# Changes to a minibinder for a bacterial PEP-utilising enzyme domain

The target was a bacterial PEP-utilising enzyme mobile domain-containing protein.

Target sequence: MGKFFGAPPPPSDEPGVLRGAAGSAGSVRGVARVVRSLADAQRLQPGEILVTETTAPAWTPLFASAAAVVTDTGGVLSHCAVVAREYMIPAVVGTAMATAVIPDGATIEVDGAAGVVRILAD

Starting binder: PPPYYYSEEADRELTREHRRVAREGGDEAMARILRIMLKMEGYSEEEIKEMTEELMKLYRELQKRRQ

Predicted starting complex, target first:
């Protein structure tokens, strides 16, 4: 089985990997859409992964179209995590720097159970 | 208590409406979700009406693209 505590802390400088809290289980690969405000929310295309600083009730419409959600702030009881579970889409929350690090339009993999986001190179 | 758990009654209603949206994309279900959640965030009735109208425009635009 895996190590109990022996799993190392996530490396802070591992290229292309961000870690956060497990907001909603599931794994998906898709195009990241970095949306910093609801004024830009229309840029999200169906099946893209919403990457944003935080979410609140006004952001709920985007969850119906997103394949996954990744946030800078929040925990497992945040709006993002709760609503993502209702829509059964993966979510990694509290990454601290997803909006700064993930390039808009990049292909990423979200592992909601592990709390890991990987920026994929071609 | 979790930040977005309101009352047992409200939580059950929100779950039901989210399921309806996920299954069939219903405008009325999304509008009700928004009103419930914005009310619990402390917005006034006037603010809720205006915000819901604007957010439903966004929702409908996003749903249109799923076609």
């Amino acid at each position: 089985m895996g190590k109990f505590f022996g799993a190392p802390p996530p490396p802070s400088d591992e290229p292309g990997v961000l870690r956060g809290a497990a907001g909603s289980a599931g794994s998906v690969r898709g195009v990241a859409r970095v949306v910093r405000s609801l004024a830009d929310a229309q840029r999200l295309q169906p099946g893209e992964i919403l990457v944003t600083e935080t979410t609140a009730p006004a952001w709920t419409p985007l969850f119906a179209s997103a394949a996954a959600v990744v946030t800078d702030t929040g925990g497992v009881l945040s709006h993002c995590a709760v609503v993502a579970r209702e829509y059964m889409i993966p979510a990694v929350v509290g990454t601290a720097m997803a909006t700064a690090v993930i390039p808009d339009g990049a292909t990423i993999e979200v592992d909601g159970a592990a709390g890991v986001v990987r920026i994929l190179a071609d | 208590p979790p930040p977005y758990y309101y009352s047992e009654e409200a939580d059950r209603e929100l779950t039901r409406e989210h399921r309806r949206v996920a299954r069939e994309g219903g405008d009325e279900a999304m509008a009700r979700i928004l009103r419930i959640m914005l009310k619990m965030e402390g917005y006034s009735e006037e603010e809720i009406k205006e915000m819901t109208e604007e957010l439903m425009k966004l929702y409908r635009e996003l749903q249109k693209r799923r076609q």

All structures and effects on binding described here were computed by a model, and none was measured.

1. L62H was predicted to diminish binding sharply relative to the starting design, the first reference. The binder's Leu62, in helix 3, had rested against the target's own Leu62. With histidine there, the model could not place the binder reliably. A polar ring was probably a poor partner for that hydrophobic side chain.

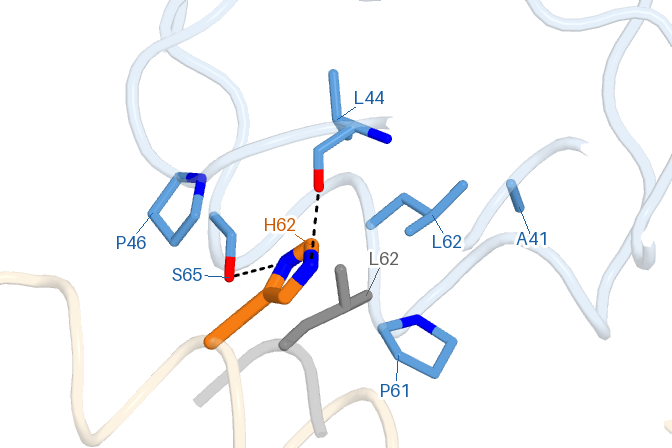
L62H near the target's Pro61, Leu62 and Ser65, with the old side chain in gray, the new one in orange and target residues in blue. Throughout, dashed lines are the polar contacts of just the one model drawn; the discussion ignores those that don't recur across predictions.

2. R65N was predicted to be neutral, and the reference stayed. Near the end of helix 3, Arg65 had hydrogen-bonded to the backbone of the target's Gln42 and Leu44 and touched Gln42 and Pro46. The shorter asparagine kept only the Pro46 contact. Meanwhile, the binder's Arg19 gained a hydrogen bond to the backbone of the target's Glu86, which may have offset the loss.

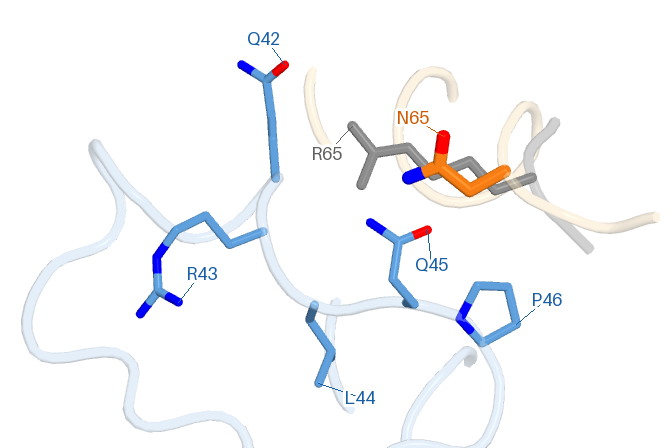
R65N beside the target's Gln42, Leu44 and Pro46.

3. With H18T, the binder was far less likely to bind, by the model. His18 in helix 1 had lain against the target's Glu86 and Tyr87 and formed a hydrogen bond with the tyrosine. The mutant had no dependable pose. Threonine can also form hydrogen bonds, but it likely lacked the reach and flat surface of the histidine ring.

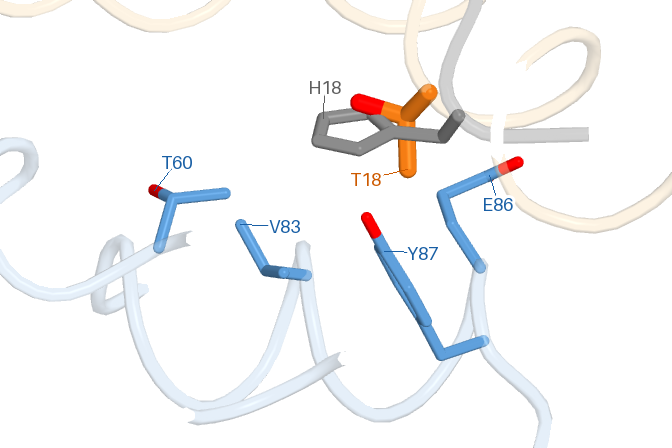
H18T with the target's Val83, Glu86 and Tyr87.

4. M56I came out ahead in the prediction and became the reference. Neither methionine nor isoleucine at this helix 3 position made steady contact with the target, and the binder's Arg66 even lost its hydrogen bond to the backbone of the target's Ala64. The contacts did not explain the gain, though an effect on the binder's own packing was possible.

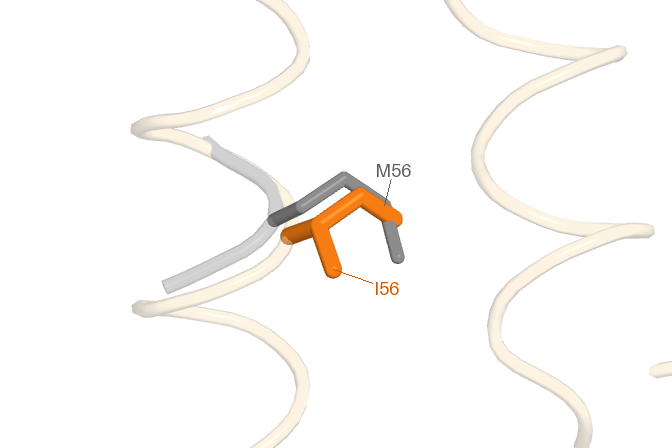
M56I, with no target residue close enough to be drawn.

5. The predicted effect of A22F was negative, so it was dropped. Ala22 in helix 1 had sat against the target's Tyr87, and phenylalanine touched the same residue without finding another partner. The larger ring may have crowded a spot where a methyl group was enough.

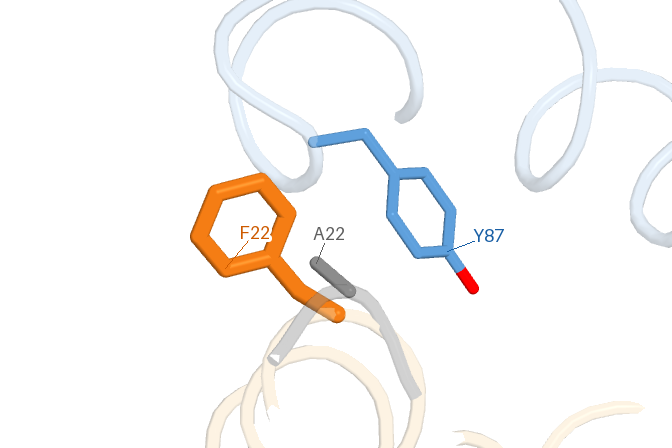
A22F next to the target's Tyr87.

6. L38F was predicted to boost binding and joined M56I in the reference. The binder's Leu38, in helix 2, had only grazed the target's Pro57, whereas phenylalanine settled against both Pro57 and Ala58. The ring plausibly filled a nonpolar gap that leucine had left open. Elsewhere, the binder's Arg66 recovered its hydrogen bond to the target's Ala64, while the binder's Tyr4 lost contact with the target's His79.

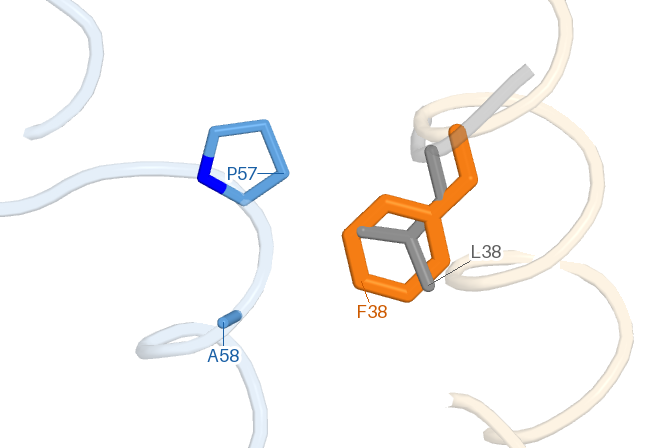
L38F alongside the target's Pro57 and Ala58.

7. The double mutant M37Q/R66I came out behind in the prediction and was not kept. In helix 2, glutamine preserved Met37's contact with the target's Pro57 and added a hydrogen bond to Thr60. At the end of helix 3, isoleucine gave up Arg66's hydrogen bond to the target's Ala64 and only brushed Pro46. The binder's Tyr5 also lost its contact with the target's Val82. The losses apparently outweighed the new hydrogen bond, but neither change was tested alone.

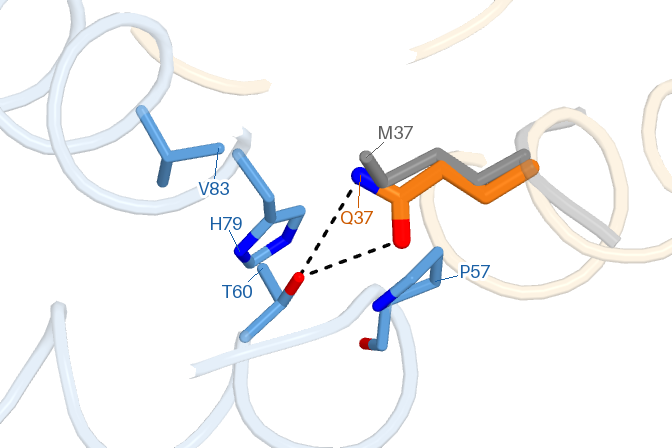
M37Q with the target's Pro57, Thr60, His79 and Val83.

8. Y5E/M30L was predicted to be strongly deleterious. In the reference, Tyr5 in the binder's N-terminal loop had touched the target's Val82, and Met30 in helix 2 had lain across the target's Thr60 and Pro61. The model found no convincing placement for the mutant. A charged glutamate would suit valine poorly, and branched leucine might not fit where flexible methionine did, so either change could have been responsible.

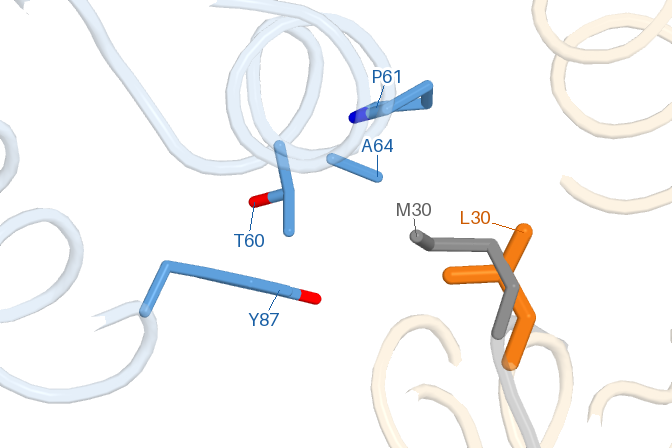
M30L, with the mutant laid onto the earlier design's pose, near the target's Thr60 and Pro61.

9. Y5R/R65L left the binder less likely to bind, by the model, and was set aside. Arg5 made no lasting target contact in place of Tyr5's with Val82. Leu65 still touched the target's Pro46 but could not make arginine's hydrogen bonds to the Gln42 and Leu44 backbone. The binder's Tyr4 gained a backbone-to-backbone hydrogen bond with the target's Leu77 and contacts with Ser78 and His79, which may have softened the losses.

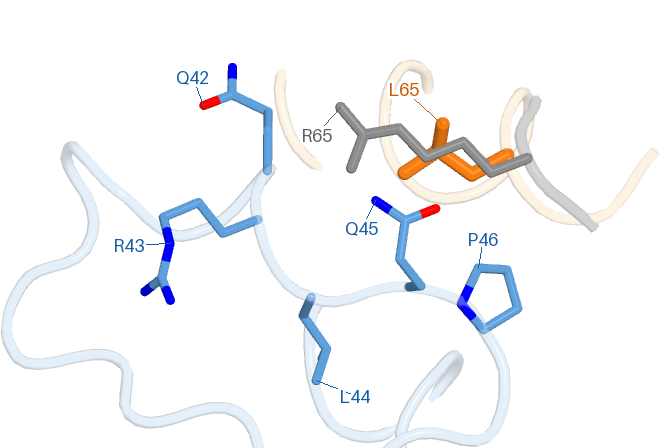
R65L beside the target's Gln42, Leu44 and Pro46.

10. For Y5I, the predicted effect was large and negative. Isoleucine did not maintain Tyr5's contact with the target's Val82 or form a steady one elsewhere. Because this change came alone, it suggested that being hydrophobic was not enough here. The size and shape of the tyrosine ring probably mattered, consistent with the two earlier mutants that had replaced it.

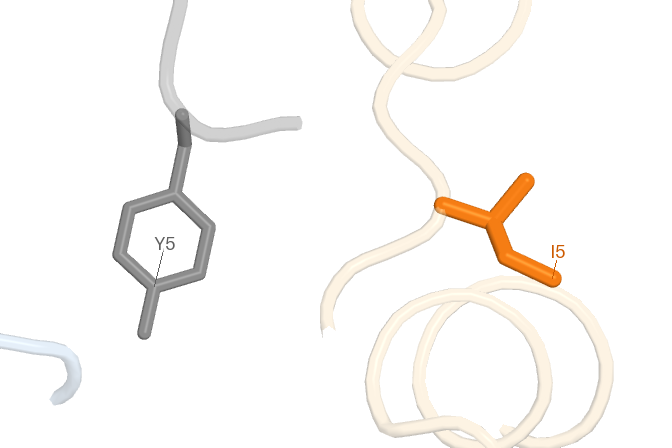
Y5I, with the old binder laid onto the new pose and no target residue close enough to be drawn.

11. Q63F fell far behind the reference in the prediction. Gln63 in helix 3 had only skimmed the target's Ala64 and Ser65, yet with phenylalanine the binder's placement became uncertain. So light a contact did little to explain the drop. There may simply have been no room for a rigid ring at this edge of the interface.

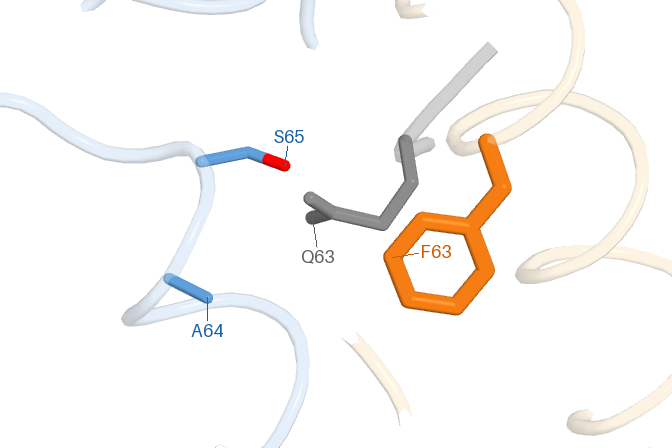
Q63F near the target's Ala64 and Ser65.

12. R65E was predicted to diminish binding greatly. Glutamate kept the binder in touch with the target's Pro46 but lost the hydrogen bonds to the Gln42 and Leu44 backbone. The binder's Tyr59 gained contact with the target's Ala64, while its Tyr5 lost the target's Val82. Asparagine had given up the same hydrogen bonds in an earlier reference at no clear cost, so charge was a likelier cause. Backbone carbonyl oxygens that welcome arginine would tend to repel a carboxylate.

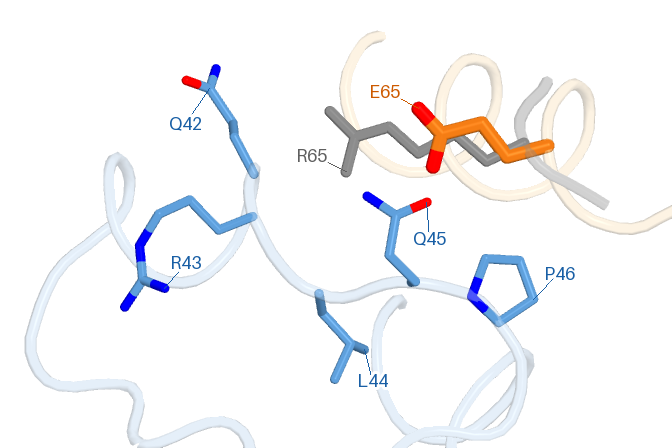
R65E beside the target's Gln42, Leu44 and Pro46.

13. Y59F/E61I was predicted to be beneficial, and both helix 3 changes were carried into the reference. Phe59 kept tyrosine's contact with the target's Pro61 while shedding the hydroxyl group. The binder's Glu61 had had no steady partner on the target, but Ile61 leaned against Gln42. The binder's Leu34 also regained a contact with the target's Pro61 that had been present at the start. A less polar helix face may have suited this surface, although the credit could not be divided between the changes.

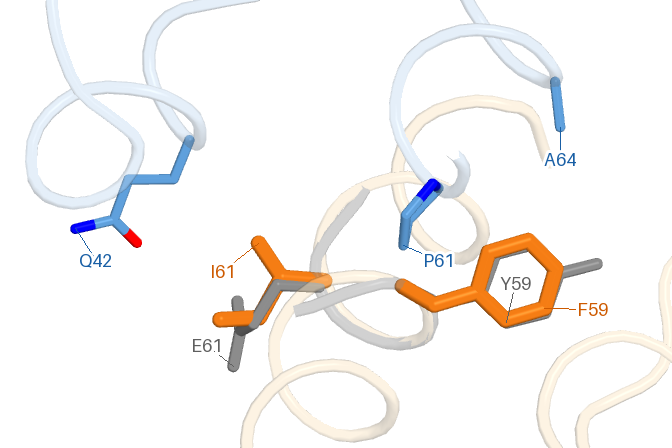
Y59F/E61I with the target's Gln42, Pro61 and Ala64.

14. L34M made the binder much less likely to bind, by the model. Leu34 in helix 2 had nestled against the target's Pro61, and methionine left the complex without a well-defined arrangement. Both side chains are hydrophobic, which pointed to shape: leucine's branched end may have fitted the proline ring better than a longer, more flexible chain.

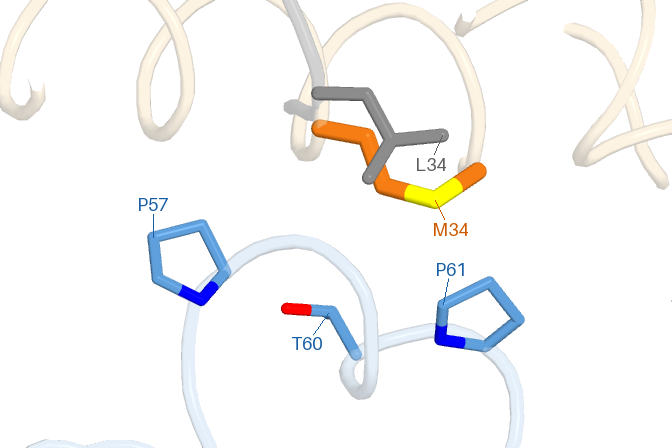
L34M, with the mutant laid onto the earlier design's pose, near the target's Pro57, Thr60 and Pro61.

15. The predicted effect of R66Y was strongly negative. Arg66 had run along the target's Pro46 and hydrogen-bonded to the backbone of Ala64, and the tyrosine mutant could not be positioned with any certainty. That hydrogen bond was probably not the whole story, since M56I had come out ahead without it. Arginine's long, flexible, charged side chain may have fitted here in a way that neither tyrosine nor the earlier isoleucine could.

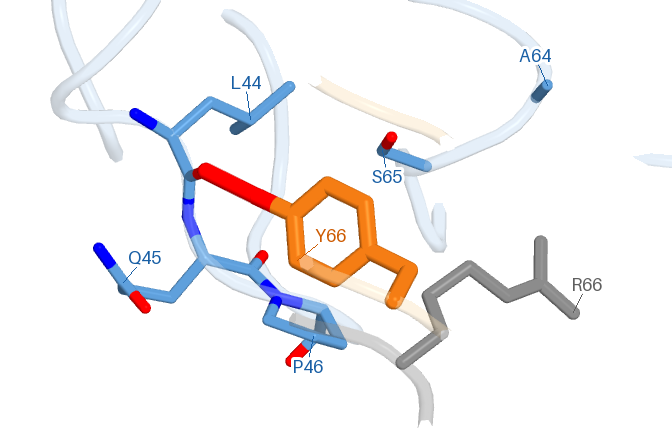
R66Y with the target's Pro46, Ala64 and Ser65.

16. V21M came out far behind in the prediction. Val21 in helix 1 had touched the target's Tyr87, and with methionine the model no longer settled on a binding pose. As with A22F, the result suggested little room for larger side chains around this tyrosine.

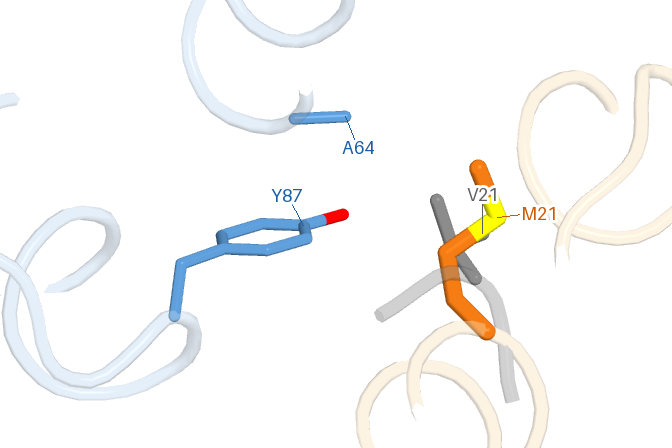
V21M, with the mutant laid onto the earlier design's pose, near the target's Ala64 and Tyr87.

The best design overall was mutant 13, which carried L38F/M56I/Y59F/E61I and was far more likely to bind than the starting design, by the model.

Final binder: PPPYYYSEEADRELTREHRRVAREGGDEAMARILRIMFKMEGYSEEEIKEMTEELIKLFRILQKRRQ

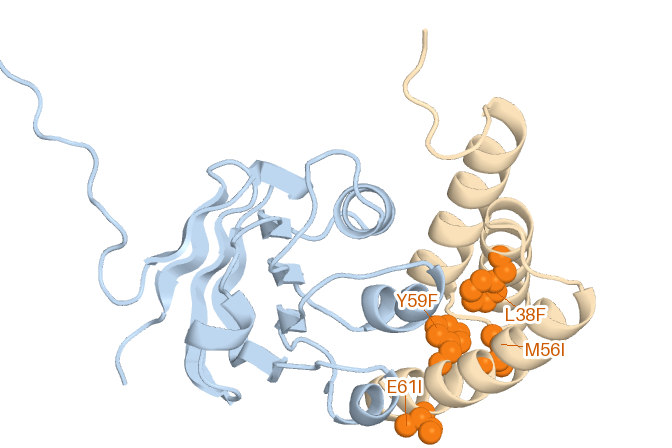
The whole final complex, with the target in pale blue, the binder in pale orange and the side chains that differ from the start as orange spheres.

For this target, the predictions favored a close-fitting, mostly nonpolar surface over its Pro57, Ala58, Pro61 and Leu62. The binder supplied this with Met30, Leu34, Met37 and Phe38 in helix 2, and Leu55, Phe59 and Leu62 in helix 3. Its Leu58 and Ile61 extended that surface toward the target's Ala41 and Gln42, and isoleucine was preferred at binder position 56 despite making no steady target contact.

Around the target's Glu86 and Tyr87, the favored designs kept hydrogen bonds from the binder's Thr15 and His18, with small side chains at positions 21 and 22. They also kept the binder's Tyr5 against the target's Val82, and arginines at binder positions 65 and 66 to reach the target backbone near Pro46, although asparagine was tolerated at 65. On the binder, the predictions argued against extra bulk at 21, 22 and 63, a polar ring at 62, negative charge at 65, and replacing Tyr5, His18, Leu34 or Arg66 with the side chains tried here.